Interviewer: How does a nanobody grip a surface where greasy side chains on strands and helices lie next to charged ones? The site is on the ATP synthase epsilon chain from Pseudomonadota.

The target sequence is: MRLRLTSLGEVLIDAEVKSVRAEDGSGAFGILPRHVDFLTALSVGVLTWHDTDNTAHHCAVRGGVLTVNDGDVAVATREGVVDDDLNHLESTVLASFRSRDEEEQKARLGGHQLGLRVAREILRYLNPGRGGLP

The starting nanobody is: QVKLEESGGGLVQAGGSLRLSCAASGRTDLIVLMGWFRQTPGKERELVAAIAINSRFRHYADSVKGRFTISRDNAKSTVYLQMNSLKPEDTAVYYCAAVSVDLTEQYWGPGTQVTVSS

Here is the predicted structure of the unmutated complex.
Amino acid sequence: MRLRLTSLGEVLIDAEVKSVRAEDGSGAFGILPRHVDFLTALSVGVLTWHDTDNTAHHCAVRGGVLTVNDGDVAVATREGVVDDDLNHLESTVLASFRSRDEEEQKARLGGHQLGLRVAREILRYLNPGRGGLP
Amino acid sequence: QVKLEESGGGLVQAGGSLRLSCAASGRTDLIVLMGWFRQTPGKERELVAAIAINSRFRHYADSVKGRFTISRDNAKSTVYLQMNSLKPEDTAVYYCAAVSVDLTEQYWGPGTQVTVSS
Repeated sequence: MRLRLTSLGEVLIDAEVKSVRAEDGSGAFGILPRHVDFLTALSVGVLTWHDTDNTAHHCAVRGGVLTVNDGDVAVATREGVVDDDLNHLESTVLASFRSRDEEEQKARLGGHQLGLRVAREILRYLNPGRGGLP
Repeated sequence: QVKLEESGGGLVQAGGSLRLSCAASGRTDLIVLMGWFRQTPGKERELVAAIAINSRFRHYADSVKGRFTISRDNAKSTVYLQMNSLKPEDTAVYYCAAVSVDLTEQYWGPGTQVTVSS
């Protein structure tokens, strides 16, 4: 199973993996080989994968989209931080990401309630049982 | 920050083909999803096809599966809809749409008319 993660067009992760764990608006979920095709919106959180040696790796993500296509996983995020220290990711990096989202929400007066019809329609057709859009 | 412009609409006989294009300009590095919607008078806009920019993931409405193909030219920031075996019920205004990577912004083109005559 292949994992590819990009941040604004730059590839941060491109690896063979045994599993991926991520979070969307409905909570945490896992992806194994032969997972069905789907698309979901990621929450601010830590994406975890296990390599072919079953070693865990971690990347903090600031939102984005995860797709599964023929068992391959693709992630596009606004910002990703890869780090071996999960405690640093969860305590410091995620706090920084949430603070930036709060600052951007304050600066973006009208972007809160109306503008996501395209994303909602696409997600509705692709994930009818998951409400994934934050 | 992102502008979308459709082209390639027009009048075609049933059974014919058209290729729609959607050119994106501006901050196109922010876009994660693009798609085609269509609308007939008196009905709501419906999703026709979608593509995730960072993957081979593609989706089609059941009514167009096997007849329509969505594709992308990475070098030109352009998304295409190849429409084959067109039917009169495919007559609509077709809109290109895009969504930012953080899912906070959406963009629409002005639309292009497709008319399929019997």

Designer: It has to cover the hydrocarbon without stranding a charge away from water. Nothing here is measured: every structure and outcome is a computational prediction. Numbering runs sequentially along each chain, with no antibody scheme.

Interviewer: Is predicted binding up, down or flat after the binder's Arg56 to Gly, in CDR2?

Designer: Up, by a lot. Both residues merely graze the target's Asn69, but with glycine present, the backbone of the binder's Ser55 gains a hydrogen bond to Asn69. Glycine's flexibility may let the loop settle closer. This becomes the working design.

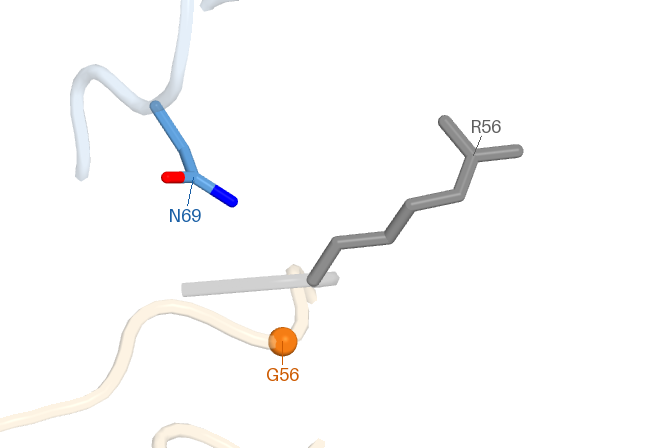
Arg56 to Gly near the target's Asn69, with the old side chain gray, the new one orange and target residues blue. Throughout, dashed lines are the polar contacts of just the one model drawn; some don't hold up in repeat predictions, and the text doesn't count them.

Interviewer: Is the Gln106 to Asp variant, in CDR3, expected to bind worse?

Designer: No, about equally. Aspartate loses the target's Leu116 but still lies against Gly115 and Val118 and keeps the hydrogen bond to Val118's backbone, which may be enough. Gln106 stays.

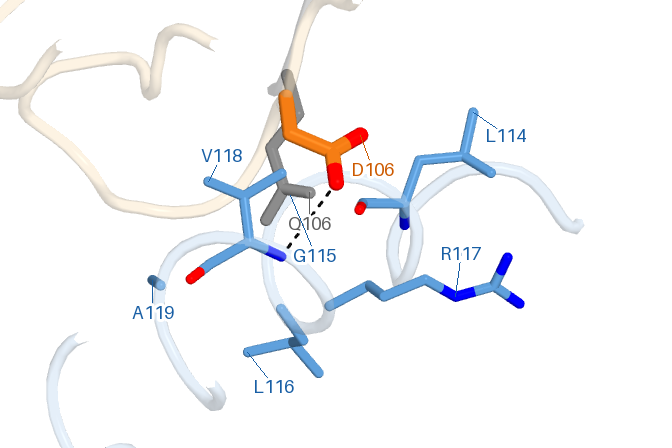
Gln106 to Asp beside target residues Leu114 through Ala119.

Interviewer: Is Leu103 to Gly, also in CDR3, favourable or unfavourable?

Designer: Strongly unfavourable in the prediction. Leucine nestles against the target's Ala41, Val65 and Leu133, whereas glycine holds no lasting contact. The binder shifts, its Leu33 trading the target's Ile122 for Val65 and its Asn54 leaving Ala76. Leu103 seems to be a hydrophobic anchor, and it stays.

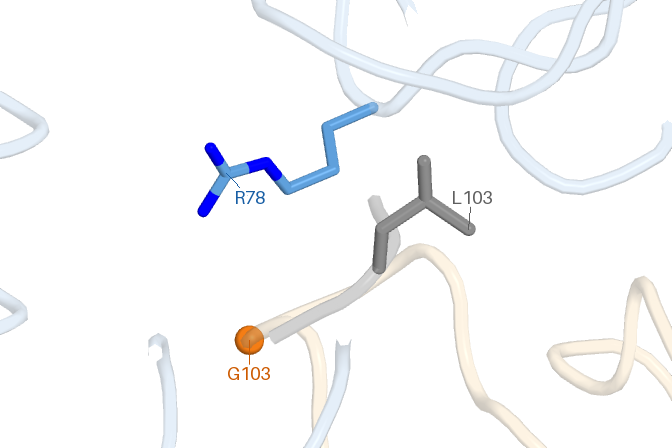
Leu103 to Gly, with the old binder laid onto the new pose and the target's Arg78 drawn.

Interviewer: Which way should Leu33 to Asp, in CDR1, shift affinity?

Designer: Downward; predicted affinity drops sharply. Leucine rests on the target's Ile122, and with aspartate the binder finds no reliable placement. Burying a carboxylate against hydrocarbon would strip away its water and offer no partner in return, a likely reason to keep leucine.

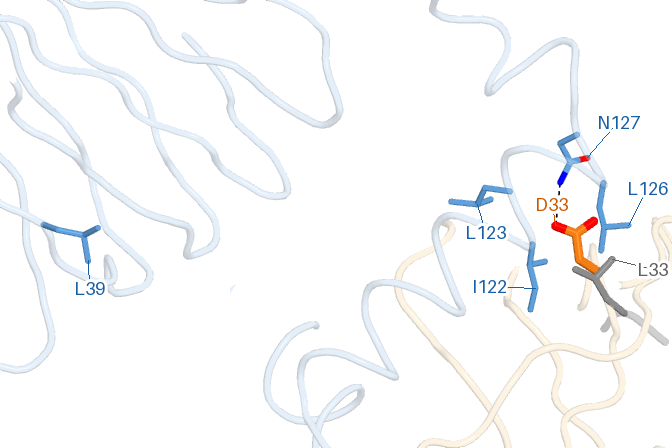
Leu33 to Asp near the target's Leu39, Ile122 and Leu126.

Interviewer: Does Phe57 to Val, in CDR2, bring stronger binding than the working design's?

Designer: No, modelled binding weakens greatly. The ring spans the target's Asp37, Phe38, Leu39, Thr67, Asn69 and Leu126, while valine reaches only Asn69. The binder's Val32 also loses the target's Ala76. Valine is hydrophobic but apparently too small to bridge strands and helix, so Phe57 remains.

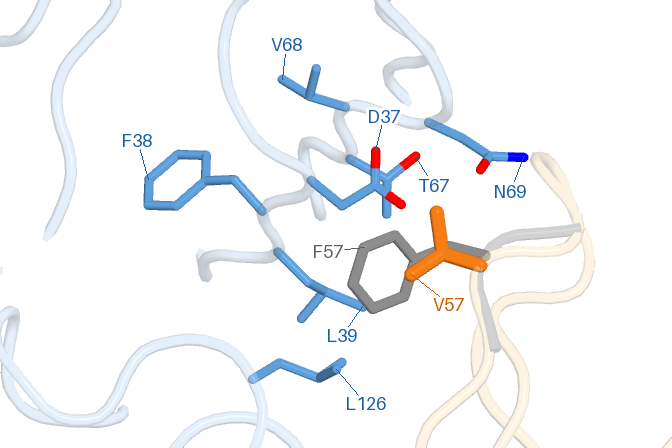
Phe57 to Val among the target's Phe38, Leu39, Thr67, Asn69 and Leu126.

Interviewer: Does Leu103 to Ile do anything to binding at all?

Designer: Yes, it is predicted to weaken it. Isoleucine keeps the target's Val65 and Leu133 but exchanges Ala41 for Ala119. The two side chains are the same size, so branching nearer the backbone probably gives a poorer fit. Leucine stays.

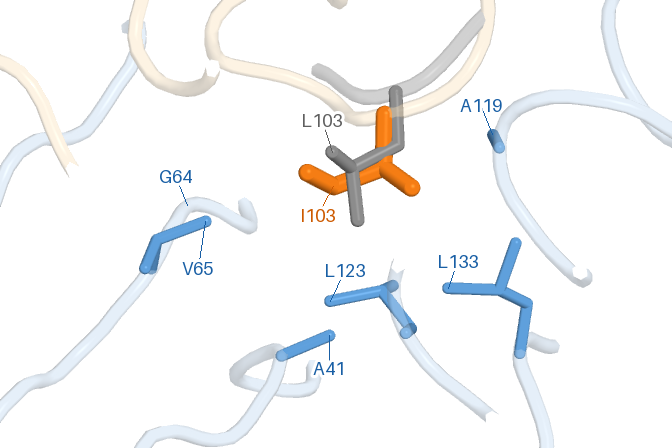
Leu103 to Ile with the target's Ala41, Val65, Ala119 and Leu133.

Interviewer: Up, down or flat after Val32 to Trp, in CDR1?

Designer: Far down, as computed. Valine sits against the target's Val65 and Ala76, and tryptophan leaves the complex without a trustworthy arrangement. The space against these strands may be too shallow for an indole ring. The substitution is dropped.

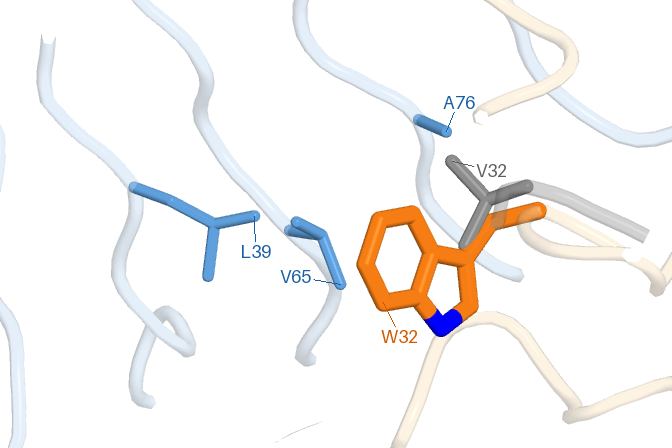
Val32 to Trp near the target's Leu39, Val65 and Ala76.

Interviewer: Will a variant combining Asp29 to Ile, Phe57 to Val and Val101 to Tyr bind worse?

Designer: Yes, much worse by prediction, with no dependable docking. Originally, Asp29 in CDR1 skims the target's Leu8 and Gly9, and Val101 in CDR3 lies on Ala76, Thr77 and Arg78. Phe57 to Val is already damaging alone, so the other two cannot be judged. None is kept.

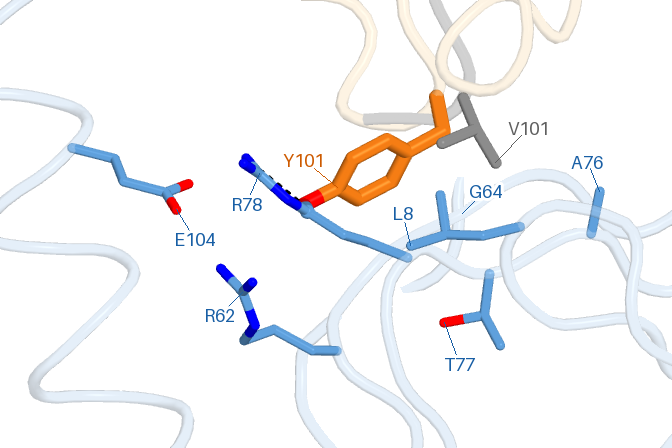
Val101 to Tyr near the target's Ala76, Thr77 and Arg78.

Interviewer: Are Asp29 to Leu, Asn54 to Ile and Gln106 to Ile together favourable or unfavourable?

Designer: Unfavourable, the prediction says. Leu29 stays at the fringe. In CDR2, Ile54 adds the target's Ala74 and Val75 to asparagine's contact with Ala76. Ile106, however, retains only the target's Gly115 and loses the hydrogen bond. The binder also shifts, pulling its Val32 off the target's Ala76. No single substitution can be blamed, and the set is dropped.

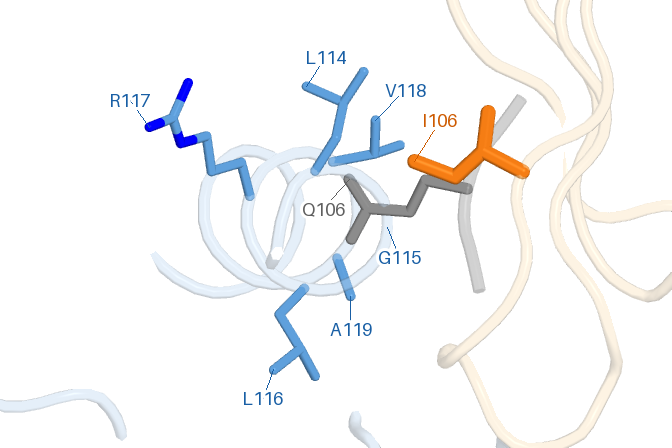
Gln106 to Ile beside the target's Gly115, Leu116 and Val118.

Interviewer: In which direction do Asn54 to Gly, Phe57 to Arg and Glu105 to Asp move affinity?

Designer: Steeply downward in the model, and no convincing complex forms. The set puts a charge where Phe57 covers largely greasy surface, removes the side chain touching the target's Ala76, and shortens the CDR3 glutamate that pairs with the target's Arg108. Any of these could contribute, and none carries forward.

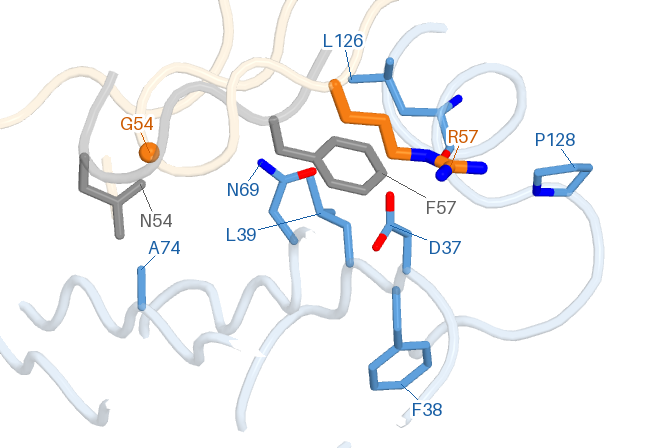
Phe57 to Arg and Asn54 to Gly near the target's Phe38, Leu39, Asn69, Ala74 and Leu126.

Interviewer: Does Asn54 to Val alone give stronger binding than the working design's?

Designer: No, predicted binding weakens considerably. Asparagine rests on the target's Ala76, whereas valine only brushes Thr6, Ala74 and Ala76. Its short, branched shape may sit poorly here, though the contacts hardly explain so large a loss. Asn54 stays for this round.

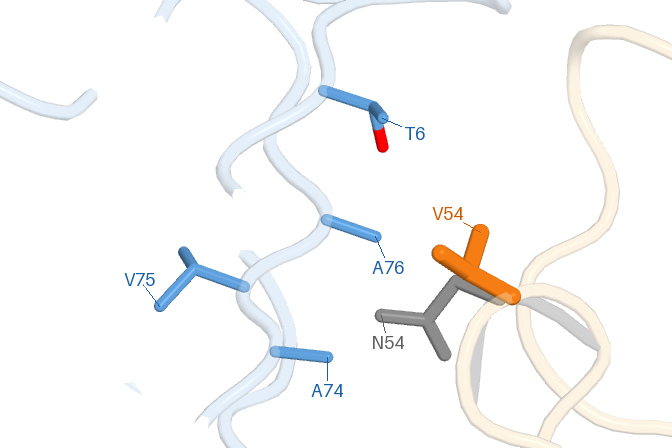
Asn54 to Val with the target's Thr6, Ala74, Val75 and Ala76.

Interviewer: Do Asp29 to Leu, Leu33 to Met and Gln106 to Trp together affect binding?

Designer: Yes, they are expected to weaken it. Leu29 remains peripheral, and Met33 leaves the target's Ile122 for Leu39 and Leu126. Trp106 touches only the target's Gly115, without the hydrogen bond. The binder's Leu103 picks up the target's Leu123, apparently too little compensation. The cause is not isolated, and the working design stands.

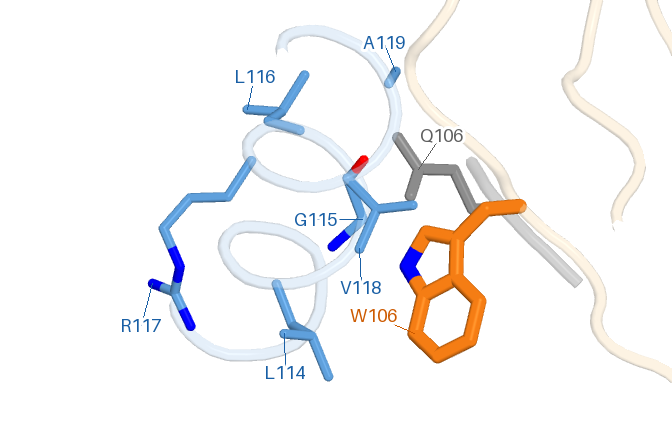
Gln106 to Trp beside target residues Leu114 through Ala119.

Interviewer: Up, down or flat after Asp29 to Met, Val32 to Lys and His59 to Val?

Designer: Down heavily in the prediction, with no credible binding position. Lysine brings a charge to where valine meets the target's Val65 and Ala76, and CDR2 loses the histidine ring that leans on the target's Tyr125 and Leu126. Either could hurt, and methionine's share is unknown. All three are set aside.

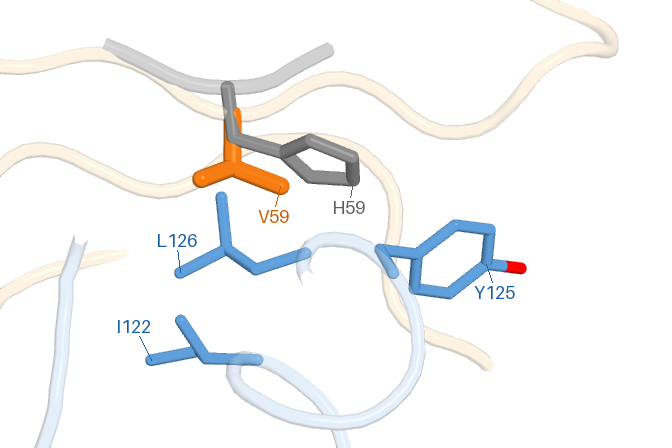
His59 to Val near the target's Ile122, Tyr125 and Leu126.

Interviewer: Is the Val101 to Trp variant going to bind worse?

Designer: Yes, far worse, as modelled. Valine fits against the target's Ala76, Thr77 and Arg78, and with tryptophan the placement becomes uncertain. Crowding is a plausible cause, consistent with the earlier set containing tyrosine here. Valine stays.

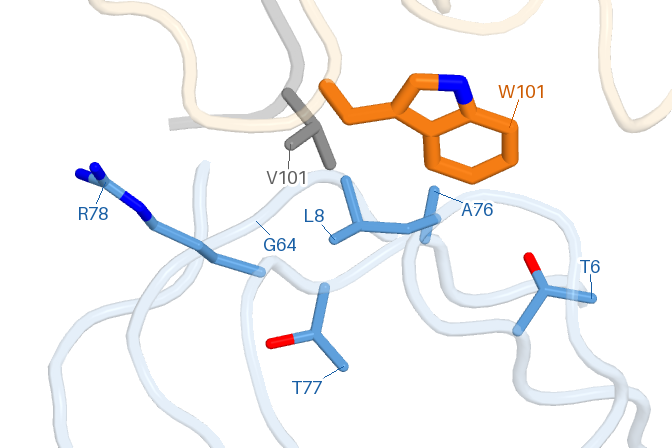
Val101 to Trp near the target's Gly64, Ala76, Thr77 and Arg78.

Interviewer: Is Asn54 to Phe favourable or unfavourable?

Designer: Favourable, by prediction. Where asparagine meets only the target's Ala76, the ring covers Val65, Thr67, Ala74, Val75 and Ala76. The binder's Leu103 gains the target's Ala119, although its Ser55 loses the backbone hydrogen bond to Asn69. Given valine's result, a broad, flat side chain seems to matter more than greasiness alone. Phe54 joins the working design.

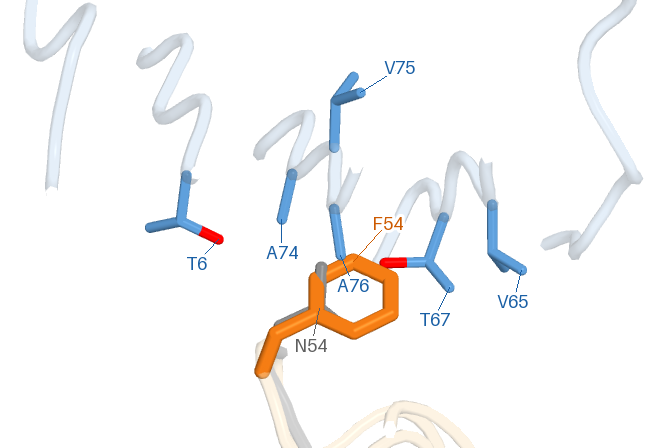
Asn54 to Phe against the target's Val65, Thr67, Ala74, Val75 and Ala76.

Interviewer: Which way do Asp29 to Leu, Phe57 to Trp and Thr104 to Arg shift affinity?

Designer: Upward; predicted affinity rises. Leu29 still barely reaches the target. Trp57 keeps the target's Leu39, Thr67, Asn69 and Leu126 while giving up Asp37 and Phe38. In CDR3, Thr104 hydrogen-bonds to the target's Arg108. Arg104 instead forms a salt bridge and a backbone hydrogen bond with the target's Asp101, and lies along Gln105 and Arg108 despite the latter's like charge. That pairing may help, but the credit belongs to the set, and all three enter the working design.

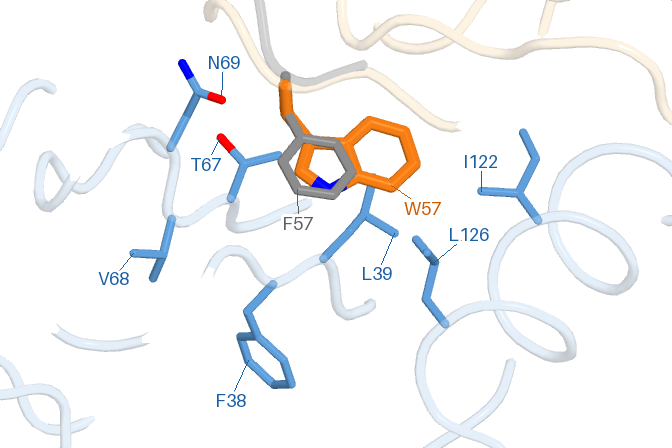
Phe57 to Trp among the target's Leu39, Thr67, Asn69 and Leu126.

Interviewer: Do Met34 to Ala, Ser100 to Asp and Gln106 to Ala bring stronger binding?

Designer: No; computed binding about matches the working design's. Position 34 in CDR1 makes no stable contact either way. Asp100 in CDR3 gains a salt bridge to the target's Arg78. Ala106 touches the target's Leu114 and Val118 but lacks glutamine's hydrogen bonds to the Arg117 and Val118 backbone. Smaller contacts come and go elsewhere, so gains and losses may cancel, or each may be minor. The set is not kept.

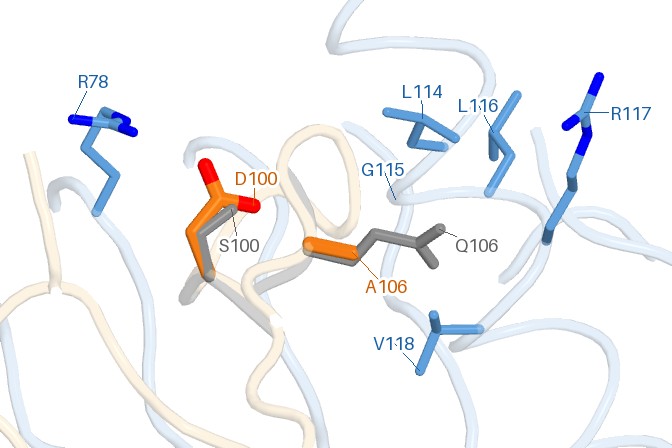
Gln106 to Ala and Ser100 to Asp with the target's Arg78 and Leu114 through Val118.

Interviewer: Does Gln106 to Ala by itself do anything to binding?

Designer: Not really; it is predicted to be neutral. Alanine touches the target's Gly115 and Val118 and forgoes both hydrogen bonds. They evidently add little overall, perhaps because water can satisfy the same groups. That also cautions against blaming the lost bond for the isoleucine and tryptophan results. Gln106 stays.

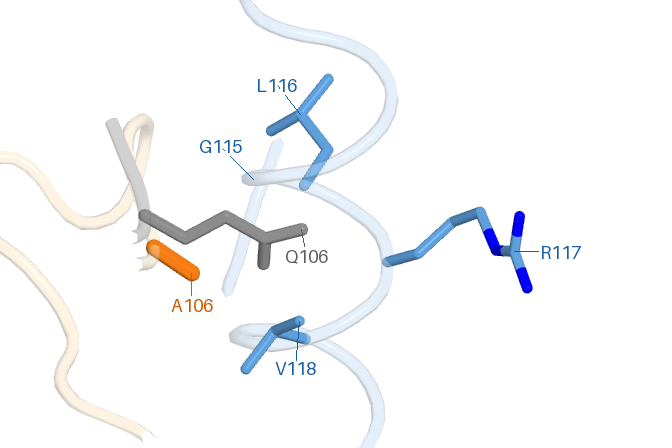
Gln106 to Ala beside the target's Gly115, Leu116, Arg117 and Val118.

Interviewer: Which design is best overall?

Designer: The one carrying Asp29 to Leu, Asn54 to Phe, Arg56 to Gly, Phe57 to Trp and Thr104 to Arg. It is predicted to bind far better than the start, with a confidently modelled interface.

Its sequence is: QVKLEESGGGLVQAGGSLRLSCAASGRTLLIVLMGWFRQTPGKERELVAAIAIFSGWRHYADSVKGRFTISRDNAKSTVYLQMNSLKPEDTAVYYCAAVSVDLREQYWGPGTQVTVSS

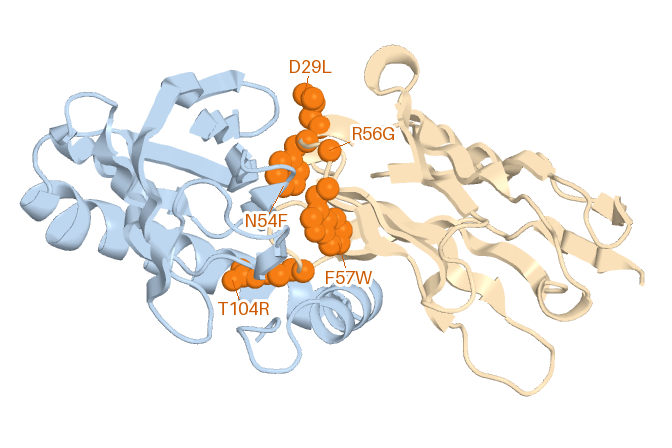
The whole final complex, with the target pale blue, the binder pale orange and side chains that differ from the start as orange spheres.

Interviewer: What does this target want from a binder?

Designer: The predictions favor a closely fitted hydrophobic centre. In the binder's CDR2, that means phenylalanine at 54 across the target's strands, glycine at 56, and a large aromatic at 57 reaching the target's Leu39 and Leu126. They favor Leu33 on the target's Ile122, Leu103 on Ala41 and Val65, and compact valines at 32 and 101. The binder's framework residues Phe37, Leu47 and Trp108 cover the helix from the target's Val118 to Tyr125, though their importance is untested.

Charges appear to suit the rim, where the binder's Asp102 pairs with the target's Arg78 and Arg108, and its Arg104 with Asp101, although an extra salt bridge guarantees no gain. Binder position 106 tolerates glutamine, aspartate or alanine. The predictions argue against a charge like aspartate at 33, tryptophan at 32 or 101, valine at 54 or 57, and glycine or even isoleucine at 103.